# Swap by swap: a nanobody against an Echinicola lipocalin-like protein

The target was a lipocalin-like domain-containing protein from Echinicola.

Target sequence: MKPLSYIYLLGIALVLFSSCSNGDEEPDAEIGGGGTLTLSGDEAHYTSGKLEVSETAYGRADLTGLEESLVAVSSGISIPKTAGEELVPEGSDLEQQFVVVASEMAISMSIFADGTKRDYVSDVSKAINVTIDQSSKEVTFNDAAVVNADNGSILTLNGTLVW

Starting nanobody, numbered sequentially rather than by an antibody scheme: QVQLVESGGGLVQAGGSLRLSCAASGFTLSLYINAWYRQAPGKEREWVAAIAPLIGITRYADSVKGRFTISRDNAKNTVYLQMNSLKPEDTAVYYCNVHEPKGKGGGDDYWGQGTQVTVSA

A model of the two together, with the target as the first chain:
């Protein structure tokens, strides 16, 4: 009984020391993260009042024009790893999906629902209400307002995303 | 010191194409709404197209949809207007605009000096 327990513990320790994969470069730290944003406003029902973020990427100036910016996407959208590729290519057939891009100076968002792409941009007449904390790798939305570019409907975003 | 410099205007026959450029200095275009406006003789300045901050969501006036394309090259800090299938009614001075928001609402608009587009029948 006890001798077998000792042999098993030694075997585990040897396995831990016996192979150190000198692996490839570490995974791309620009893609990962997540979180959930709460939406409120008349058009929030298109996402059931929530944005469940599958992936984020921070510092993608090739996509956003700004190093201090976050790209956040729903499941089913992949953030491009190659410069020159589009985040949402023209002619994409997306449904029940979203893209959010945010900085402390601007927000742009697209919601794909009910066969329609709805585009929202930050209200330039108001504070953006996005805070980036690089030490904790968090982007916080605190009553951050965006406006439907077609009909003027307002959505308000709340929550914290991580990268 | 903010500057917007338009180029690419000229005389073109109906059905032709032109590409306007607006090079910016003194600020980063991707942080702001960038737009093209136009003003025909005797008319008020009218909005033509806009591109949103960051990922560049585009919008167009109904009169130009399907014919004009706004785009932004962030590396060159330049916004473009590709104008295809031009009509005589597209004849105007075209202006580049950048809207810089302020925290309490409002904001500043920056304008280029304009570039003439003339479309002959």
């Amino acid at each position: 009984m006890k001798p077998l327990s000792y042999i098993y513990l030694l075997g585990i320790a040897l396995v831990l020391f016996s192979s150190c994969s000198n692996g490839d470069e570490e995974p791309d730290a620009e893609i990962g993260g997540g979180g959930t944003l709460t939406l409120s406003g008349d058009e929030a029902h298109y996402t059931s009042g929530k944005l469940e973020v599958s992936e984020t990427a921070y510092g993608r100036a090739d996509l956003t024009g700004l190093e201090e910016s976050l790209v956040a996407v729903s499941s089913g959208i992949s953030i491009p790893k190659t410069a020159g590729e589009e985040l949402v290519p023209e002619g994409s057939d997306l449904e029940q999906q979203f893209v959010v891009v945010a900085s402390e100076m601007a927000i742009s968002m697209s919601i794909f629902a009910d066969g329609t792409k709805r585009d929202y941009v930050s209200d330039v007449s108001k504070a953006i209400n996005v805070t980036i904390d690089q030490s904790s790798k968090e982007v916080t939305f605190n009553d951050a307002a965006v406006v439907n570019a077609d009909n003027g409907s307002i959505l308000t975003l709340n929550g914290t995303l991580v990268w | 010191q903010v500057q917007l410099v338009e180029s690419g205007g000229g005389l073109v026959q109906a059905g032709g194409s032109l590409r306007l450029s607006c090079a910016a200095s003194g600020f980063t275009l991707s942080l702001y709404i960038n737009a093209w406006y136009r003003q025909a003789p005797g008319k008020e300045r009218e909005w033509v197209a806009a591109i949103a901050p960051l990922i560049g969501i585009t919008r167009y006036a109904d009169s130009v949809k399907g014919r004009f394309t706004i785009s932004r090259d962030n590396a060159k800090n330049t916004v473009y207007l590709q104008m295809n299938s031009l009509k005589p009614e597209d004849t105007a001075v075209y202006y580049c605009n950048v809207h810089e928001p302020k925290g309490k609402g409002g904001g500043d608009d920056y304008w280029g000096q304009g570039t003439q587009v003339t479309v002959s029948a």

All structures, and all verdicts on whether a swap strengthened, weakened or maintained binding, were computed rather than measured.

## Round 1: p.Leu54Thr + p.Gly105Ser

In the binder's CDR2, Leu54 lay against target Thr64, Leu66, Val101, Ala102 and Ala106, while Gly105 in CDR3 had no consistent partner. Swapping both gave a predicted loss, so the starting nanobody remained the working design. The variant could not be placed reliably. Threonine was probably too short and polar for this largely hydrophobic patch, although the two swaps were not separated.

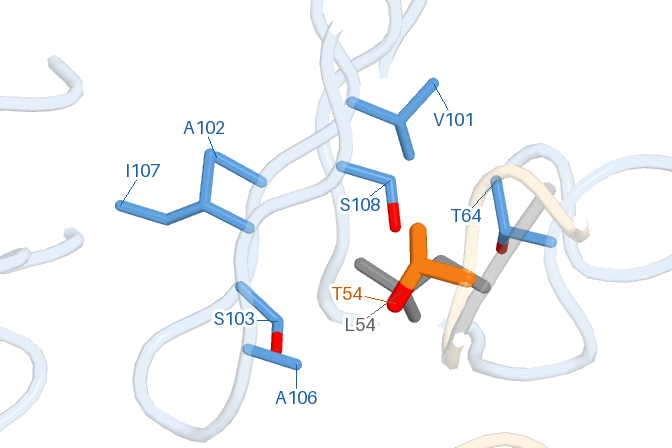
p.Leu54Thr overlaid on the earlier pose near target Thr64, Val101 and Ala106, with the old side chain gray, the new one orange and target residues blue. Only one of the repeated predictions is pictured each time, with dashes for its possible hydrogen bonds; the text goes by what most predictions agree on, which may be fewer bonds.

## Round 2: p.Leu31Phe + p.Ile57Phe

Phenylalanine replaced CDR1's Leu31, which touched target Leu66 and Met105, and CDR2's Ile57, which touched target Asp119. Predicted affinity was higher, and both swaps entered the working design.

In a shifted pose, Phe31 kept the leucine's partners and added target Ala106, while Phe57 met target Val88. Binder Ile33 reached target Val121, and binder Lys104 formed a backbone-to-backbone hydrogen bond with target Gly152, though binder Ser30 and Leu54 let go of target Thr64. The rings may have buried more nonpolar surface, but neither could be credited alone.

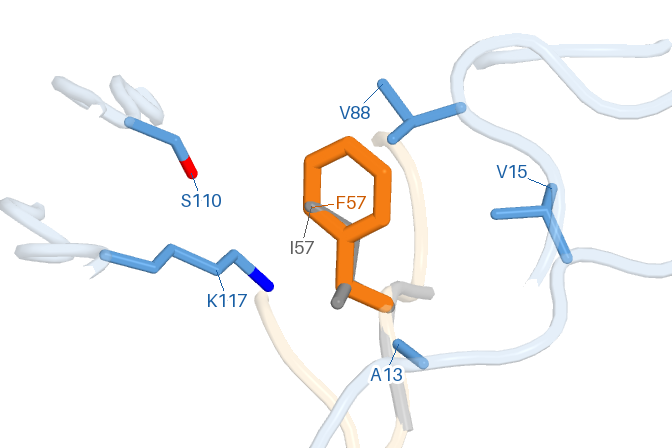
p.Ile57Phe, with the old binder overlaid on the new pose, near target Val88, Ser110 and Lys117.

## Round 3: p.Leu54Val

Binder Leu54 now rested on target Val101, Ala106, Ile107 and Ser108. Shortening it to valine was predicted to be damaging, and leucine stayed. The binder moved, and Val54 retained only target Val101. Since valine is also hydrophobic, the result suggested that reach mattered here.

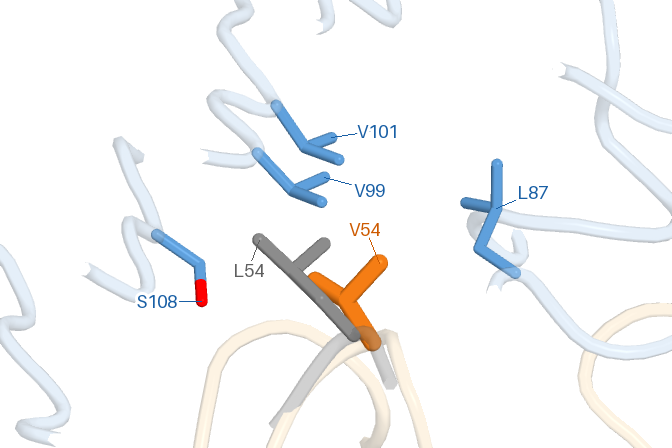
p.Leu54Val, with the old binder overlaid on the new pose, near target Val99, Val101 and Ser108.

## Round 4: p.Ala52Ile + p.Thr58Trp

Neither Ala52 nor Thr58 in CDR2 had a lasting target contact. Enlarging both was predicted to be tolerated, with little change either way, and the pair was not kept. The pose shifted, with Ile52 against target Asp119 and Trp58 grazing target Glu90. Nonpolar bulk beside acidic side chains probably offered little benefit.

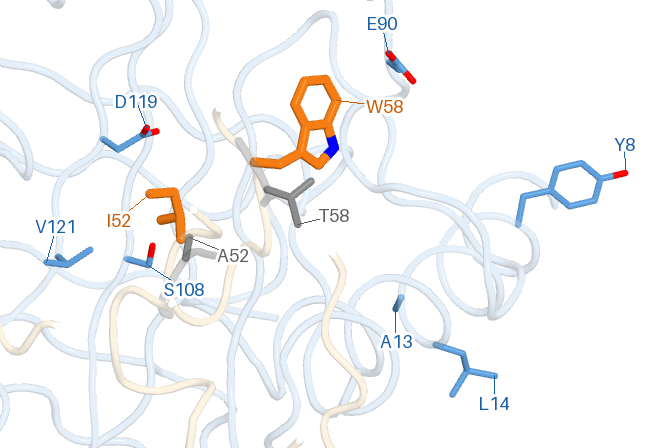
p.Ala52Ile + p.Thr58Trp with target Glu90, Ser108, Asp119 and Val121.

## Round 5: p.Arg59Met + p.Gly105Gln

CDR2's Arg59 formed a salt bridge with target Asp119, though it also sat near the positively charged target Lys117. Binder Gly105 brushed target Asn151 and Gly152. The double swap brought a large predicted loss and was dropped. No dependable pose emerged. Neutral methionine cannot form the salt bridge, a plausible cause, but glutamine may also have restricted CDR3.

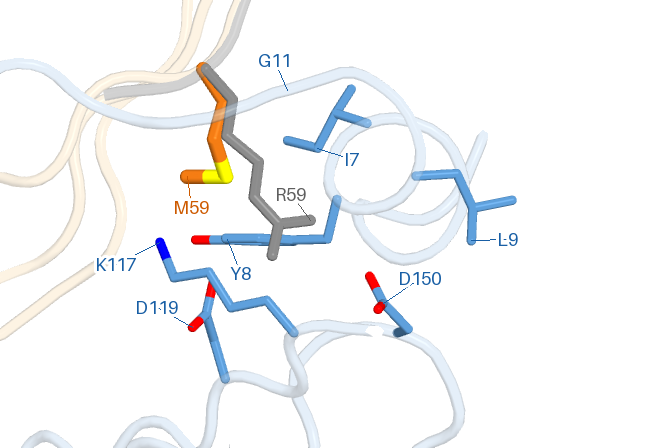
p.Arg59Met overlaid on the earlier pose near target Lys117, Asp119 and Asp150.

## Round 6: p.Leu54Ser

Serine replaced binder Leu54 at its contact with target Val101, Ala106, Ile107 and Ser108. Predicted affinity was far lower than for the working design, and the binder's placement became uncertain. A small hydroxyl-bearing side chain presumably could not cover the nonpolar surface that leucine had buried.

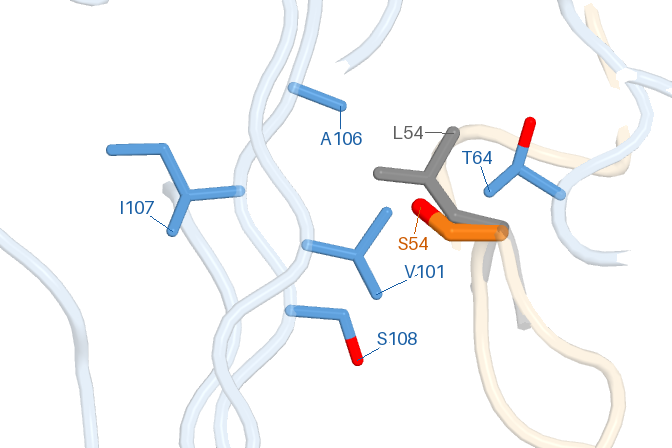
p.Leu54Ser overlaid on the earlier pose near target Val101, Ala106 and Ile107.

## Round 7: p.Leu54Asp

The same binder leucine, still against target Val101, Ala106, Ile107 and Ser108, became aspartate. This was predicted to be severely damaging and was discarded. There was no trustworthy pose to inspect. Aspartate branches at the same carbon as leucine, but stripping water from its charge in a greasy site was likely costly.

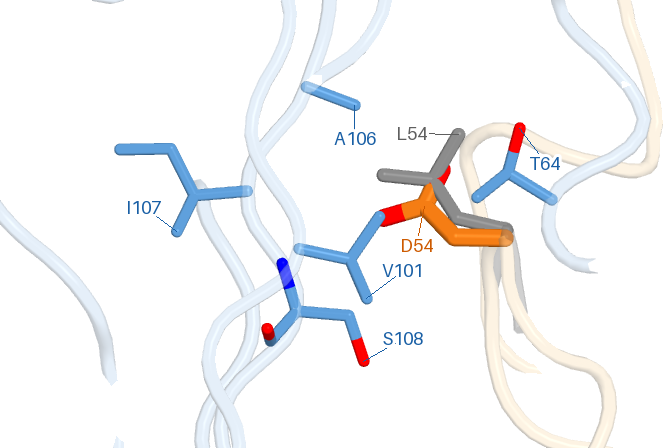
p.Leu54Asp overlaid on the earlier pose near target Val101, Ile107 and Ser108.

## Round 8: p.Ala52Gly

Binder Ala52, which had no regular target partner, lost its methyl group. The result was a large predicted gain, and Gly52 joined Phe31 and Phe57 in the working design.

Glycine itself only skimmed target Ser108, but the binder settled differently. Its Leu54 traded target Ile107 and Ser108 for Leu66 and Ala102, and its Ile55 moved from target Val101 to Thr64. Glycine's backbone freedom may have let CDR2 seat better. Simple relief of crowding was a less convincing explanation, since the larger isoleucine had been tolerated within round 4's pair.

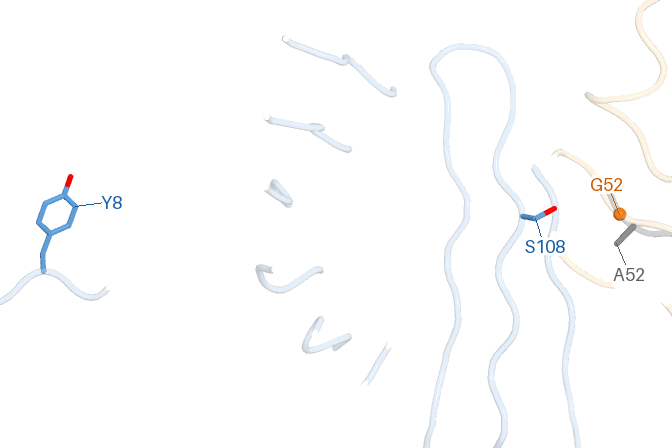
p.Ala52Gly with target Tyr8 and Ser108.

## Round 9: p.Leu54Ile + p.His99Arg

Binder Leu54 now nestled among target Leu66, Val101, Ala102 and Ala106, whereas CDR3's His99 had no persistent contact. Predicted affinity fell sharply with these swaps, and neither was kept.

Ile54 touched target Val101 and Ser108, and Arg99 found no stable partner. In the altered pose, CDR1 gained contacts at target Thr64 and Gly65, but binder Ile33 and Phe57 lost target Val121. Isoleucine's different branching was a likely cause, though this round alone could not clear the arginine.

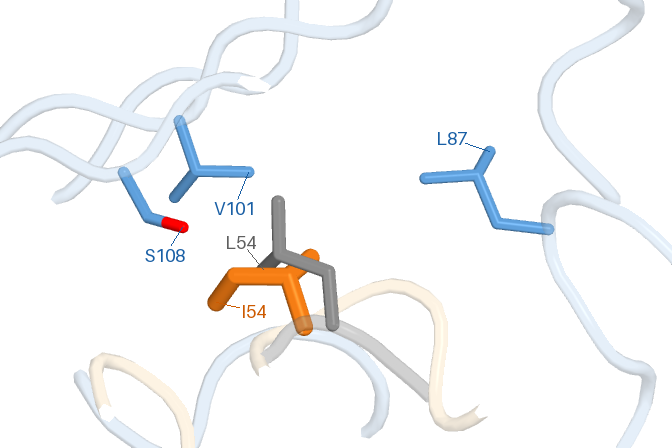
p.Leu54Ile, with the old binder overlaid on the new pose, near target Leu87, Val101 and Ser108.

## Round 10: p.Phe31Leu + p.Gly56Ala

Binder Phe31 leaned on target Met105 and Ala106, and CDR2's Gly56 lightly touched target Val101, Ser108 and Ser110. A predicted loss followed, leaving the working design unchanged. Leu31 held only target Met105, while Ala56 pressed against target Val101 and Ser108, and binder Ile55 picked up target Leu63. Losing the ring, the glycine's flexibility, or both may have outweighed the added contacts.

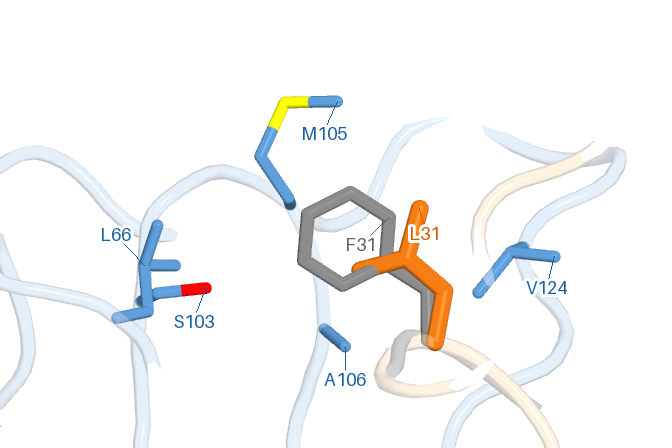
p.Phe31Leu with target Leu66, Met105 and Ala106.

## Round 11: p.Leu54Phe + p.Gly56Ser

This round enlarged binder Leu54, seated on target Leu66, Val101, Ala102 and Ala106, and binder Gly56, just within reach of target Val101, Ser108 and Ser110. The pair was predicted to be highly damaging and was set aside.

Phe54 met target Thr64, Val101, Ala106 and Ile107, while Ser56 grazed target Ser108, Ser110 and Lys117. The binder shifted, losing the hydrogen bond from its Pro53 backbone to target Ser108. Extra bulk at either position could have displaced the loop.

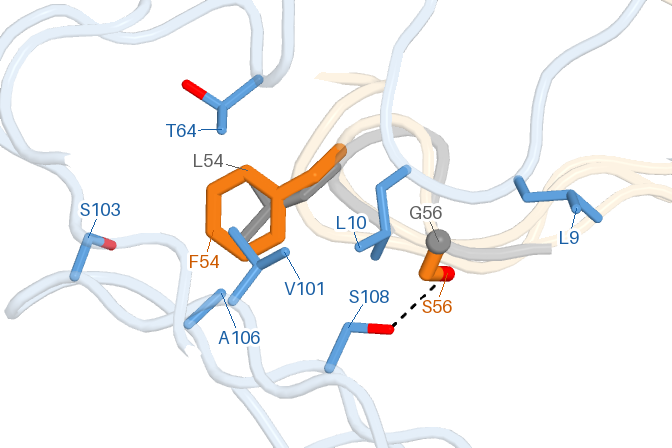
p.Leu54Phe + p.Gly56Ser, with the old binder overlaid on the new pose, near target Thr64, Val101 and Ala106.

## Round 12: p.Leu54Ile

This time isoleucine alone replaced binder Leu54 amid target Leu66, Val101, Ala102 and Ala106. Predicted affinity was much lower, so leucine remained.

Ile54 again lay against target Val101 and Ser108 in a shifted pose. Despite new CDR1 contacts, binder Phe31 lost target Met105, binder Ile33 lost target Val121, and the binder's Pro53 hydrogen bond disappeared. The swap was thus sufficient for a large predicted loss without Arg99. Because leucine and isoleucine are isomers, shape was the likely issue: isoleucine branches closer to the backbone.

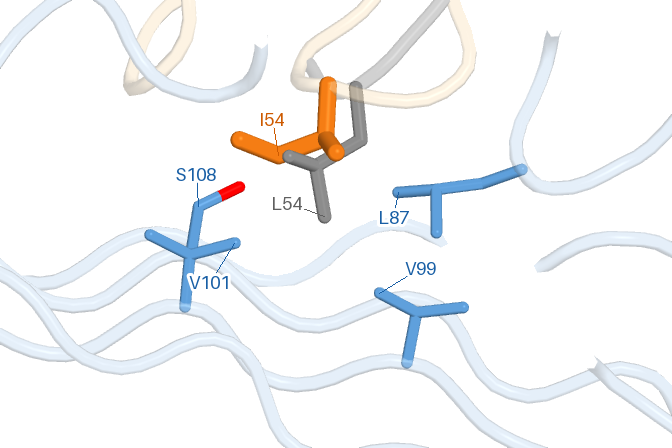
p.Leu54Ile alone, with the old binder overlaid on the new pose, near target Val99, Val101 and Ser108.

## Round 13: p.Phe57Ser

In the working design, Phe57 covered target Asp119 and Val121. Serine lowered predicted affinity and was not adopted. Ser57 hydrogen-bonded to target Lys117, but the binder moved, breaking the Pro53 hydrogen bond and the same CDR1 contacts as in round 12. The new polar contact apparently could not replace a broad ring that helped hold the pose.

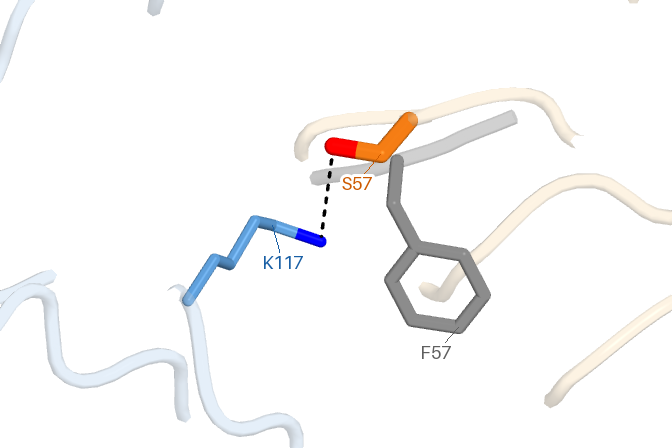
p.Phe57Ser, with the old binder overlaid on the new pose, near target Lys117.

## Round 14: p.Arg59Tyr

Binder Arg59 by now made salt bridges with target Asp119 and Asp150. Tyrosine produced a large predicted loss, and arginine was retained. Tyr59 touched target Lys117 and hydrogen-bonded to target Asp119, while binder Leu54 slid off target Leu66 and Ala102. This acidic spot seemed to need a positive charge, consistent with round 5's methionine.

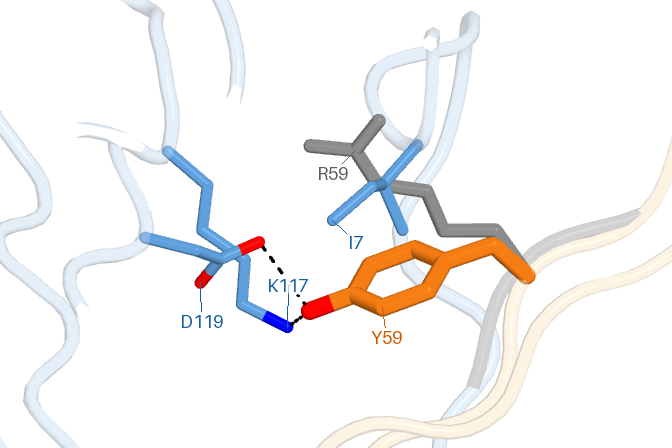
p.Arg59Tyr, with the old binder overlaid on the new pose, near target Lys117 and Asp119.

## Round 15: p.Phe57Pro + p.Gly103Val

Binder Phe57 lay over target Asp119 and Val121, and CDR3's Gly103 made glancing contact with target Val147, Gly152 and Ile154. Predicted affinity dropped steeply, and the pair was rejected. The variant had no well-defined placement. Proline removed the aromatic surface and both swaps constrained the backbone, so either could have been responsible.

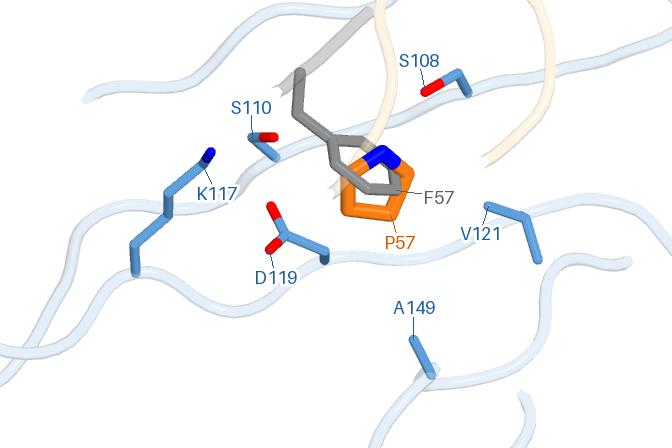
p.Phe57Pro with target Lys117, Asp119 and Val121.

## Round 16: p.Leu54Arg

Arginine took the place of binder Leu54 beside target Leu66, Val101, Ala102 and Ala106. The predicted loss was large, and the working design stood. No convincing complex was obtained, but a long, charged side chain was probably a poor match for this nonpolar patch.

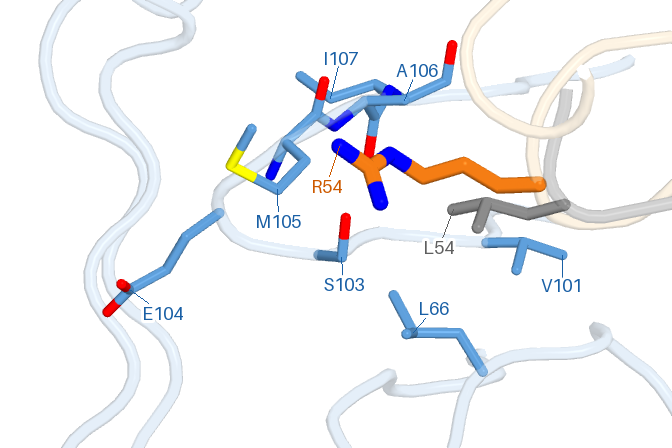
p.Leu54Arg overlaid on the earlier pose near target Leu66, Val101 and Ala106.

## Round 17: p.Leu54Asp

Aspartate was tried again, now in the Gly52 binder, where Leu54 contacted target Leu66, Val101, Ala102 and Ala106. It was again predicted to be very damaging and was not kept. The pose was unresolved, and any added loop flexibility apparently did not offset the cost of burying a charge.

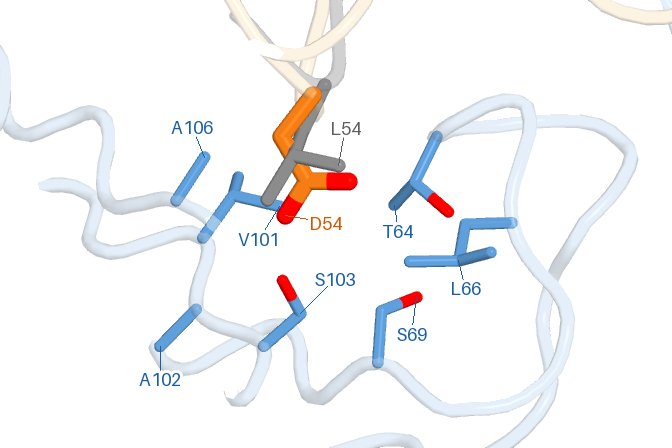
p.Leu54Asp overlaid on the earlier pose near target Leu66, Val101 and Ala102.

## Round 18: p.Pro53Leu

CDR2's Pro53 touched target Val121 and hydrogen-bonded through its backbone to target Ser108. With leucine, predicted affinity was far lower, so proline stayed. Leu53 contacted both residues but lacked the hydrogen bond. As the pose changed, binder Leu54 lost target Leu66 and Ala102, and binder Ile33 lost target Val121. Proline's rigidity had probably set the turn that positioned its neighbor.

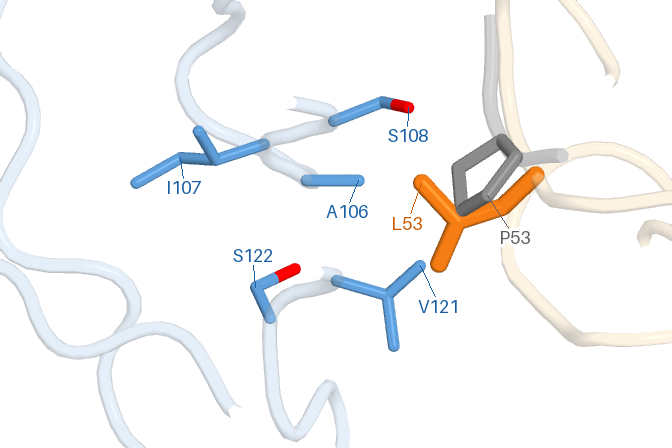
p.Pro53Leu with target Ala106, Ser108 and Val121.

## The resulting design: p.Leu31Phe + p.Ala52Gly + p.Ile57Phe

The best design overall was the working design from round 8. Its predicted affinity was far higher than the starting nanobody's, with moderate confidence in the modelled interface.

Final sequence: QVQLVESGGGLVQAGGSLRLSCAASGFTLSFYINAWYRQAPGKEREWVAAIGPLIGFTRYADSVKGRFTISRDNAKNTVYLQMNSLKPEDTAVYYCNVHEPKGKGGGDDYWGQGTQVTVSA

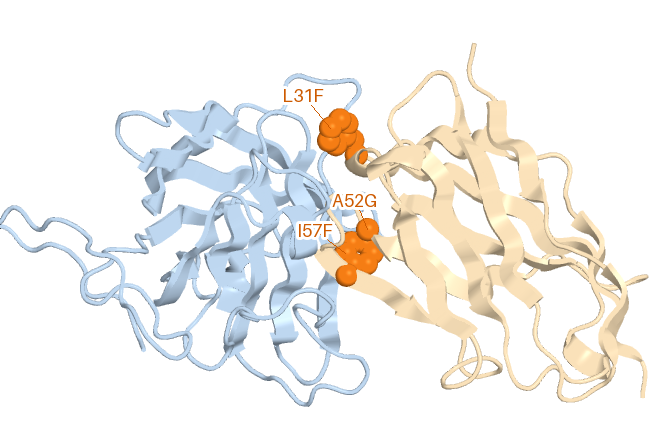
The whole final complex, with the target pale blue, the binder pale orange and the side chains changed from the start as orange spheres.

## What this target wants from a binder

The predictions favored an interface centered on CDR2. Binder position 54 needed leucine against target Leu66, Val101, Ala102 and Ala106, and position 59 did best with arginine facing target Asp119 and Asp150. Loop shape appeared to matter too, with flexible Gly52 preceding rigid Pro53, whose backbone bonded to target Ser108.

Aromatic rings were favored at binder position 57, over target Asp119 and Val121, and more tentatively at 31, beside target Met105 and Ala106, since that position was never changed alone.

The predictions argued against smaller, polar, charged or differently branched residues at binder position 54, neutralizing Arg59, and giving up Pro53 or the Phe57 ring. Phenylalanine at 54 and replacements for binder Gly56, Gly103 and Gly105 also appeared in predicted losses, but only in pairs, so their individual costs remained unknown.